The target is a DUF1905 domain-containing protein from Sphingomonadales.

Target sequence: MHDSNSTLTFTAELWRWTPQPPAKASWHFVTVTGAVADALRARAFELRAMGGARGFGSVRVEACIQGVRFASSVFPHSESGGYVLPVKAEVRRAARIAAGDLVEVEIRA

Starting nanobody binder, numbered sequentially along the chain: QLQLVESGGGLVQAGGSMRLSCAASRNVYEFLMGWHRQAPGKQRELVAKILIALPEVADSVKGRFTISRDNTKNTVYLQMNSLKVEDTAVYYCAAILLDDGEEYWGQGTQVTVSS

In silico complex, binder last:
Amino acid sequence: MHDSNSTLTFTAELWRWTPQPPAKASWHFVTVTGAVADALRARAFELRAMGGARGFGSVRVEACIQGVRFASSVFPHSESGGYVLPVKAEVRRAARIAAGDLVEVEIRA
Amino acid sequence: QLQLVESGGGLVQAGGSMRLSCAASRNVYEFLMGWHRQAPGKQRELVAKILIALPEVADSVKGRFTISRDNTKNTVYLQMNSLKVEDTAVYYCAAILLDDGEEYWGQGTQVTVSS
Repeated sequence: MHDSNSTLTFTAELWRWTPQPPAKASWHFVTVTGAVADALRARAFELRAMGGARGFGSVRVEACIQGVRFASSVFPHSESGGYVLPVKAEVRRAARIAAGDLVEVEIRA
Repeated sequence: QLQLVESGGGLVQAGGSMRLSCAASRNVYEFLMGWHRQAPGKQRELVAKILIALPEVADSVKGRFTISRDNTKNTVYLQMNSLKVEDTAVYYCAAILLDDGEEYWGQGTQVTVSS
């Protein structure tokens, strides 16, 4: 475990994506940009140097949204120049959040 | 618990076209899907991915390669046009489950571009 990584905090909008049919379920994400995204890129580079890189440049994280902790991954997202963090239904229910809400996010990678 | 099977590889002349297919054993709506390639003596590199609804290709293949997904067939395609000898590699289909980040890889398919 890399001990120099600190908790990264930011506010982001929870947004929804609905895949084309036959998909029935929607997905929800927050977008990670700016300095937090820079820190995640540095972590991804660090992991690659140690032989621990994951496919597509993804990074495993511990996240906390509105006080609800969960394990997940962040995925490089070219459109924003940063990352996306999926937020599944059980987290959204526990945190009482919905698409369009601004949420406080903590990430530890 | 996800199996990925690549097909469509083979021998092609430079300047030619080829389409790779990656058939998944289950619904792929909840995955980041894409292709990597590895040439002899080189590190494996990302070629193309589709995340959410956004297809992307590596700079080295931009304008020549296109990735697409057919959700009704649980299949991802890599259309490769204007092929060059330097595109010769084993191409691997890969997926990451967005829910838990678990990685899945296919066995790979050889693409050989002759001059």

All structures and outcomes here come from computation, and none was measured experimentally.

## Variant 1

If we introduce D99I, should we expect the starting binder to improve?

Result: No, expect no meaningful change. In CDR3, D99 forms a salt bridge with target K88, whereas isoleucine lies against K88 and target W27. Nonpolar contact seems to make up for the lost charge pair. The starting design remains the running best.

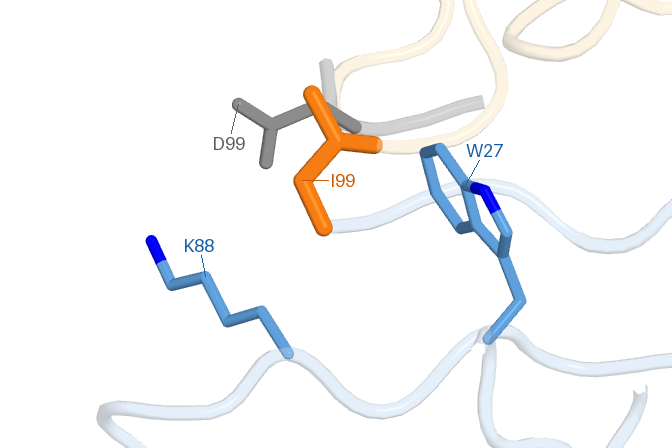
D99I beside target W27 and K88, with the old side chain gray, the new one orange and target residues blue. Only one of the repeated predictions is pictured each time, with dashes for its possible hydrogen bonds; the text goes by what most predictions agree on, which may be fewer bonds.

## Variant 2

Can you tell whether E30F/L32M/G101D damages the interface?

Result: Binding likely holds, and the running best is unchanged. In CDR3, D101 adds a salt bridge to target R54 and a hydrogen bond to target S73. In CDR1, however, F30 only grazes target W27, and M32 keeps target F56 but loses F75. Gains and losses may cancel.

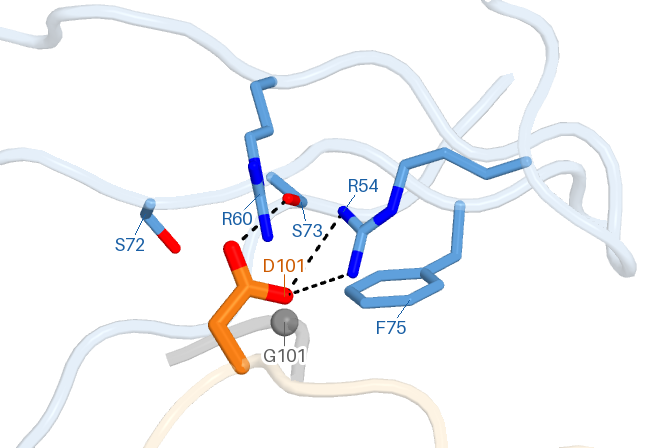
G101D with target R54, R60, S73 and F75.

## Variant 3

If K49I/A94L goes into the binder, is the complex more or less stable?

Result: Much less stable, by prediction. In CDR2, I49 still meets target F56 but cannot make lysine's hydrogen bond to the target P76 backbone. In CDR3, the larger L94 reaches target G55 as well as F56. The missing bond or crowding around F56 could be responsible.

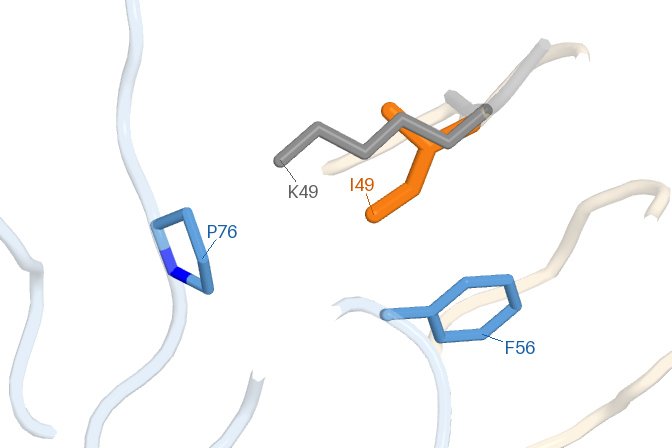
K49I with target F56 and P76.

## Variant 4

How does L98I alter the interaction between binder and target?

Result: The predicted interaction is greatly diminished. Either side chain at this CDR3 position touches target W27, F75 and P86, so those contacts do not explain the drop. Binder E102 loses its salt bridge to target R60, perhaps because isoleucine, which branches closer to the backbone, shifts the loop.

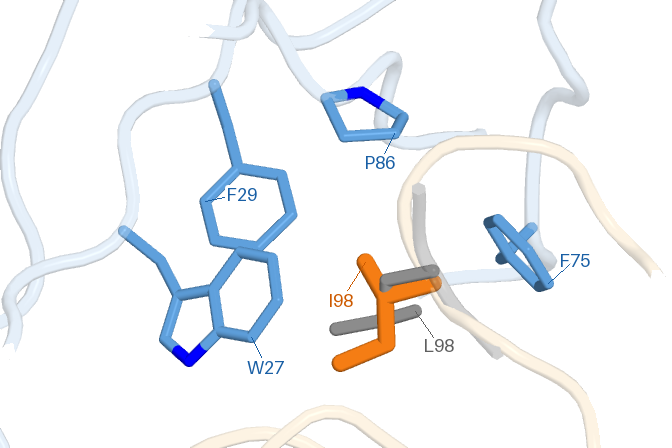
L98I among target W27, F29, F75 and P86.

## Variant 5

Does K49I alone render the binder less effective?

Result: Yes, it is predicted to be far less effective. Binder K49 rests against target F56 and donates a hydrogen bond to the target P76 backbone. With isoleucine, the binder cannot be placed reliably, so its new contacts are unknown. This replacement could by itself account for the decline in variant 3.

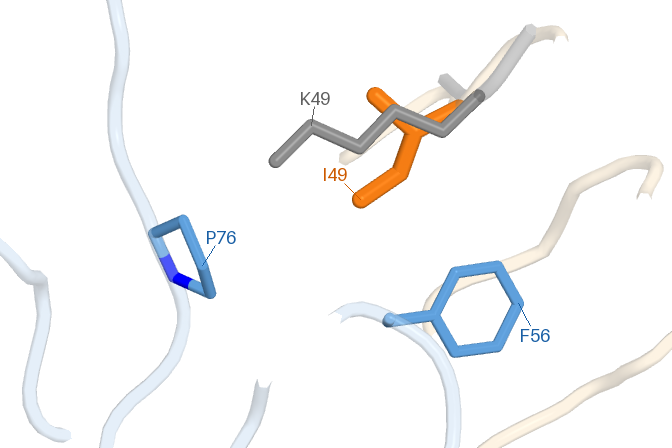
The K49I site near target F56 and P76.

## Variant 6

Should we expect an improvement from Y29D/E30D/E56D?

Result: No, expect a decline. In CDR1, Y29 lies against target P22 and A23, while aspartate only skims that loop. Binder D30 keeps target W27, and D56 in CDR2 keeps the hydrogen bond to target S78 but loses the packing there. Shorter side chains may cover less surface, though no single replacement can be blamed.

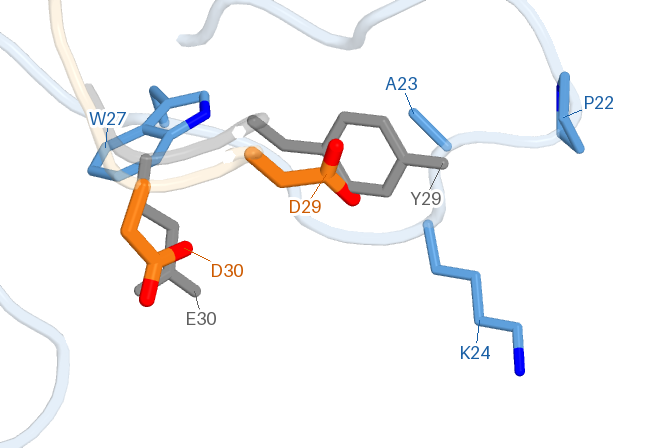
Y29D/E30D with target P22, A23, K24 and W27.

## Variant 7

Can you say whether I52W/L98V harms the interface?

Result: Binding likely suffers badly. In CDR2, I52 nestles against target W15, W17 and F29; tryptophan keeps F29 but trades the other two for W27. Meanwhile, the shorter binder V98 no longer reaches target W27. Either replacement could spoil the fit to this aromatic surface.

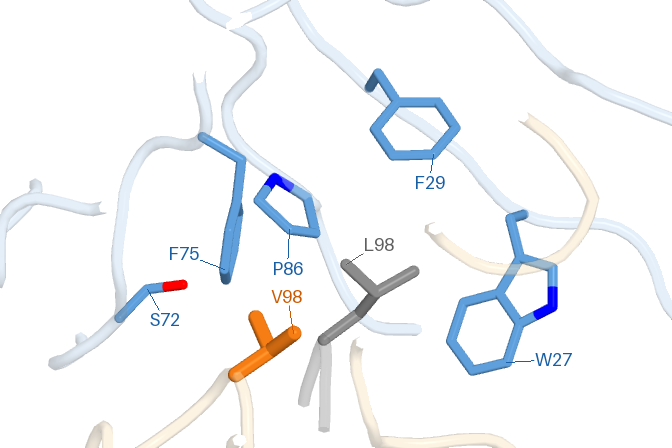
L98V with target W27, F75 and P86.

## Variant 8

With L32S in the binder, would the complex be more or less stable?

Result: Less stable, as modelled. Binder L32 touches target F56 and F75, while serine reaches only F56. Methionine also loses F75 in variant 2 without an overall penalty, so the likelier problem is a small polar group beside aromatic rings.

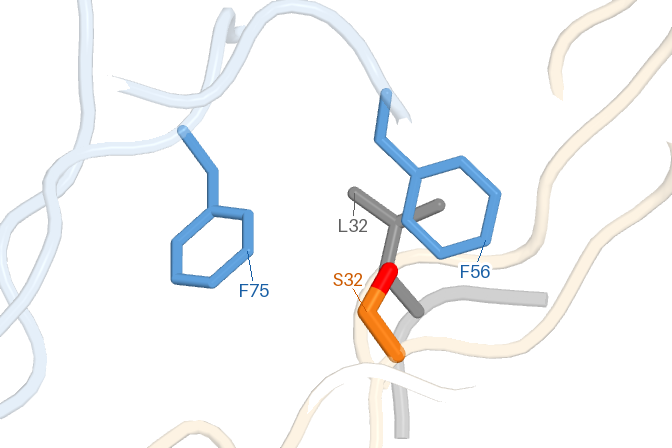
L32S with target F56 and F75.

## Variant 9

What does L51F/I96T do to the interaction?

Result: The computed interaction is enhanced, and this variant becomes the running best. In CDR2, L51 hardly reaches the target, but phenylalanine settles against target F75 and V84. In CDR3, T96 keeps target F56 while giving up G55 and F75, and salt bridges to target R54 and R60 disappear elsewhere. Better hydrophobic filling may outweigh these losses, although neither replacement is tested alone.

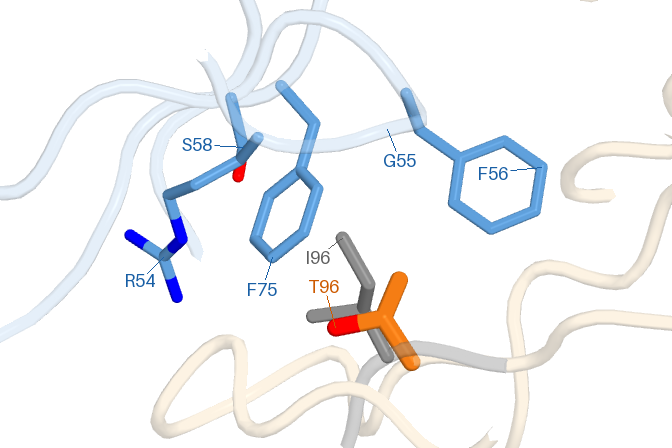
I96T with target G55, F56 and F75.

## Variant 10

Does L32W/F51V make the running best less effective at binding?

Result: Yes, weaker binding is expected. Binder V51 withdraws from target F75 and V84, and W32 takes over that patch while leaving target F56. Binder H36, L46 and K49 lose F56 too, suggesting that this redistribution of bulk disrupts the pocket around that ring.

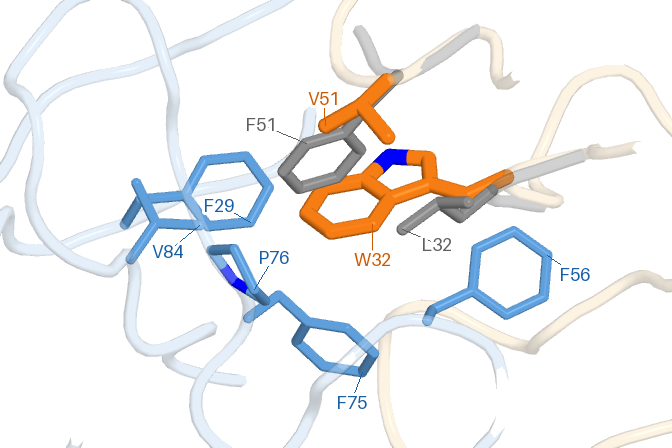
L32W/F51V with target F29, F56, F75 and V84.

## Variant 11

If we introduce G34Y/F51M, should the binder improve?

Result: No, expect a steep decline. No dependable model of the complex emerges, so only the old contacts offer clues. G34 in CDR1 sits just within reach of target F56, and tyrosine may take the space that ring needs. Removing the binder F51 ring from target F75 and V84 may also contribute.

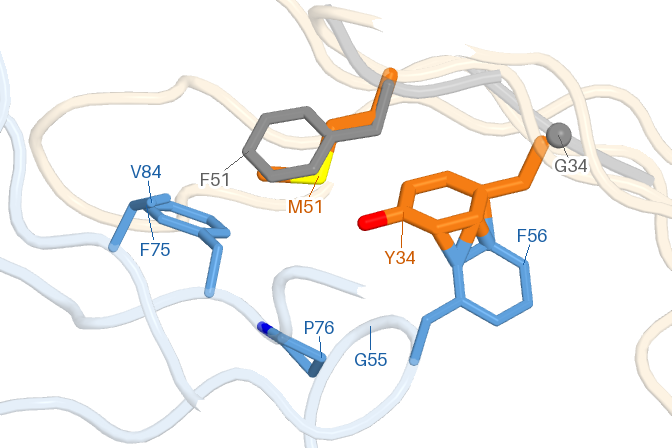
G34Y/F51M with target G55, F56, F75 and V84.

## Variant 12

Can you tell whether G101D on its own damages the interface?

Result: It likely benefits binding, and it joins the running best. Binder G101 offers only a backbone hydrogen bond to target R54. Aspartate keeps this and adds a salt bridge to R54, hydrogen bonds to target S58 and S73, a backbone bond to target R60 and contact with target F75. A carboxylate appears well matched to this patch of arginines and serines, and the accompanying replacements in variant 2 may have masked its value.

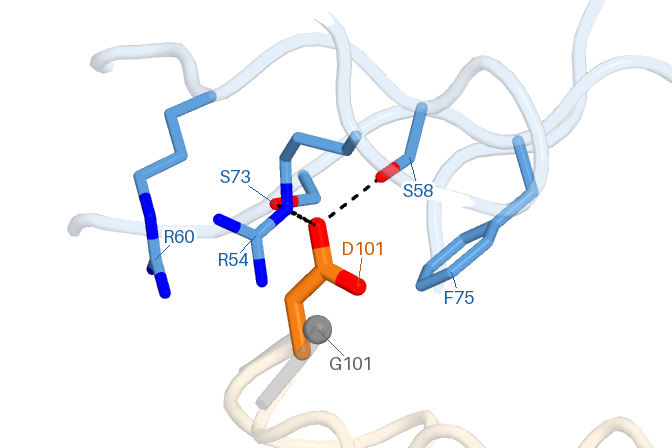
G101D among target R54, S58, R60, S73 and F75.

## Variant 13

If L98W goes into the binder, does the complex gain or lose stability?

Result: It is predicted to lose stability. Tryptophan keeps leucine's contacts with target W27 and F75 and adds P86, but binder D100 and D101 lose their backbone hydrogen bonds to target R60. The large ring probably displaces the neighbouring stretch of CDR3.

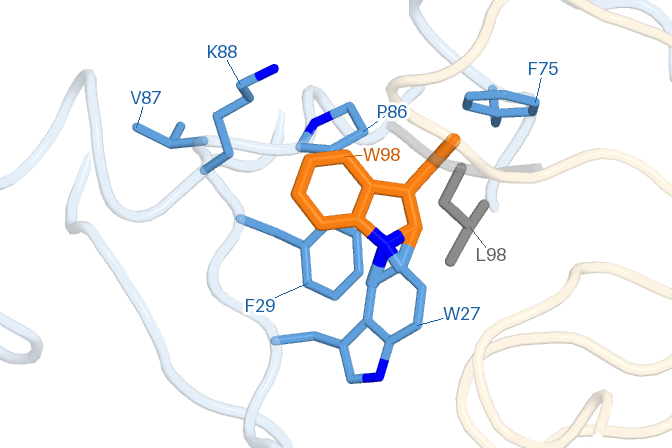
L98W with target W27, F75, P86 and K88.

## Variant 14

How does E30I/D99W change the interaction?

Result: The modelled interaction is diminished. Binder I30 has little of glutamate's contact with target W27, while W99 meets target W27 and K88 as aspartate does in the running best. Nearby, binder D100 loses its hydrogen bond to target R60, and D101 its bond to target S58. Bulk may again disturb CDR3, but the two replacements cannot be separated.

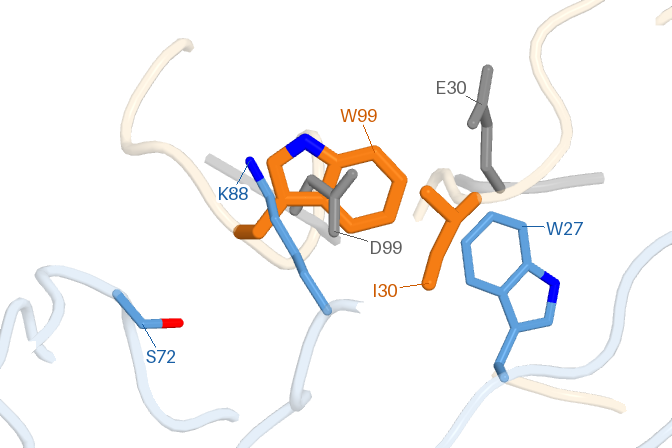
E30I/D99W with target W27, S72 and K88.

## Variant 15

Does D99G leave the binder less effective?

Result: Yes, far less effective, according to the prediction. Glycine gives up aspartate's packing against target W27 and K88, and the salt bridge from binder D101 switches from target R54 to R60. Since isoleucine is tolerated in variant 1, a looser loop is a more plausible cause than the missing charge.

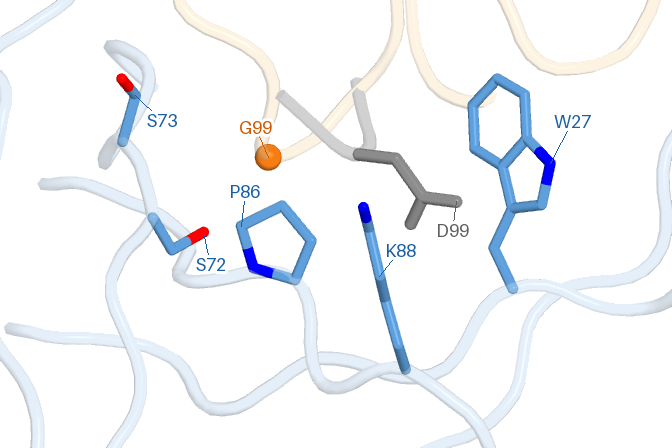
D99G with target W27, S72, P86 and K88.

## Variant 16

Should we expect I52M/D100W to improve the binder?

Result: No, expect about the same binding, so neither replacement is kept. Flexible, nonpolar M52 preserves isoleucine's contacts with target W15, W17 and F29. In CDR3, W100 loses the backbone bond to target R60 and merely brushes R60 and K88, which suggests that this side chain contributes little.

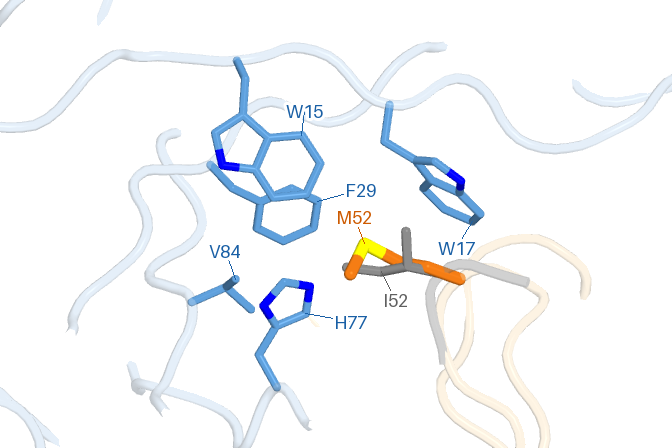
I52M with target W15, W17 and F29.

## Variant 17

Can you judge whether E56D/A94R/L97E damages the interface?

Result: Binding likely suffers severely, and the modelled arrangement is too uncertain to read. In the running best, E56 hydrogen-bonds to target S78, A94 touches target F56, and L97 in CDR3 lies at the edge of target F75. A long, charged arginine beside F56 is a plausible culprit, but the other replacements may share the blame.

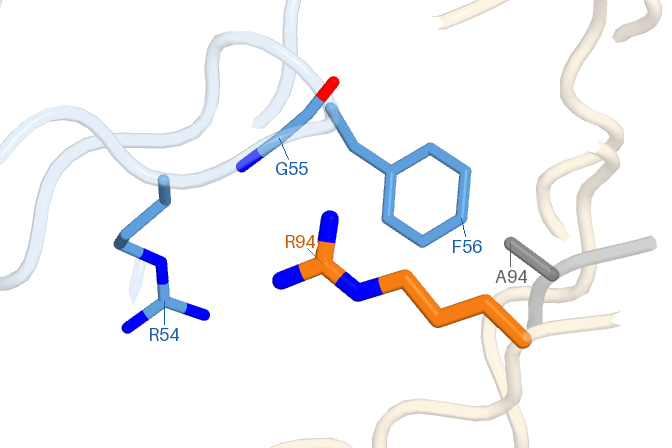
A94R with target R54, G55 and F56.

## Variant 18

If Y29D/L54R/D99A goes into the binder, is the complex more or less stable?

Result: More stable, as computed, making this the running best. Binder D29 exchanges tyrosine's contacts with target P22 and A23 for contact with P19 and a hydrogen bond to the K24 backbone. In CDR2, binder R54 reaches target E79, which leucine scarcely touches; their charges are complementary, though no salt bridge appears. Binder A99 keeps target K88 but loses W27. Credit cannot be divided, and Y29D also occurs in the poorer variant 6.

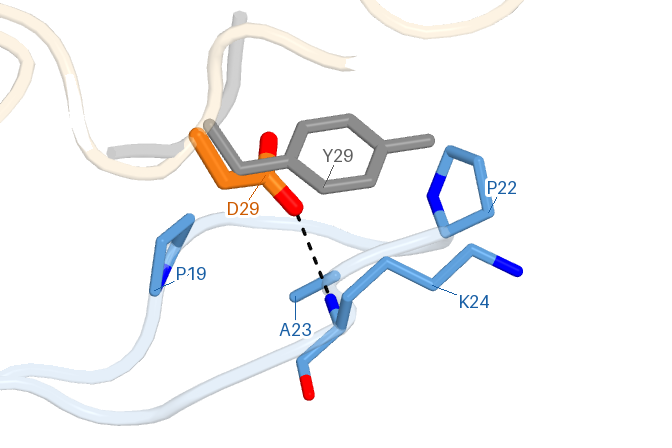
Y29D with target P19, P22, A23 and K24.

## What the target wants

The best design overall carries Y29D/L51F/L54R/I96T/D99A/G101D. It is predicted to bind far better than the start, with a confidently modelled interface.

Final sequence: QLQLVESGGGLVQAGGSMRLSCAASRNVDEFLMGWHRQAPGKQRELVAKIFIARPEVADSVKGRFTISRDNTKNTVYLQMNSLKVEDTAVYYCAATLLADDEEYWGQGTQVTVSS

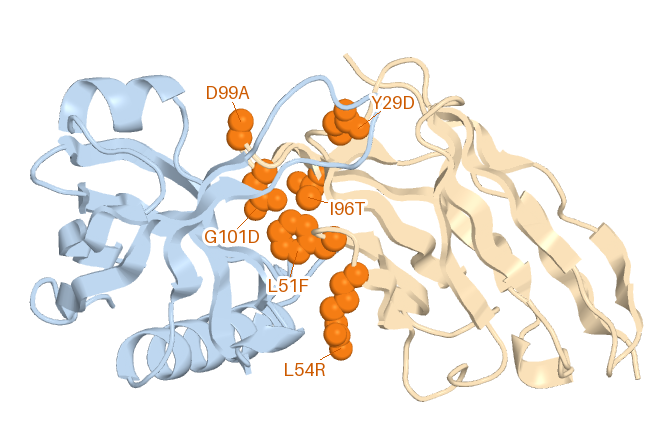
The whole final complex, with the target pale blue, the binder pale orange and side chains that differ from the start as orange spheres.

The predictions favor a close fit around the target's aromatic residues. Binder L32, H36, L46, K49, A94 and T96 surround target F56. Here they favor keeping lysine at 49, a medium-sized nonpolar side chain at 32, and probably small residues at 34 and 94. Leucine at binder position 98 suits target W27 and F75 better than any alternative tried. Combined replacements also point to phenylalanine at 51, against target F75 and V84, and isoleucine or methionine at 52, against target W15, W17 and F29.

Beside this core, the clearest predicted gain comes from aspartate at binder position 101, facing target R54, S58, R60 and S73. Binder position 99 appears to need a side chain, though not a charge. The predictions argue against glycine there, serine at 32, isoleucine at 49 and β-branched or very large residues at 98, and, less certainly, against added bulk around target F56.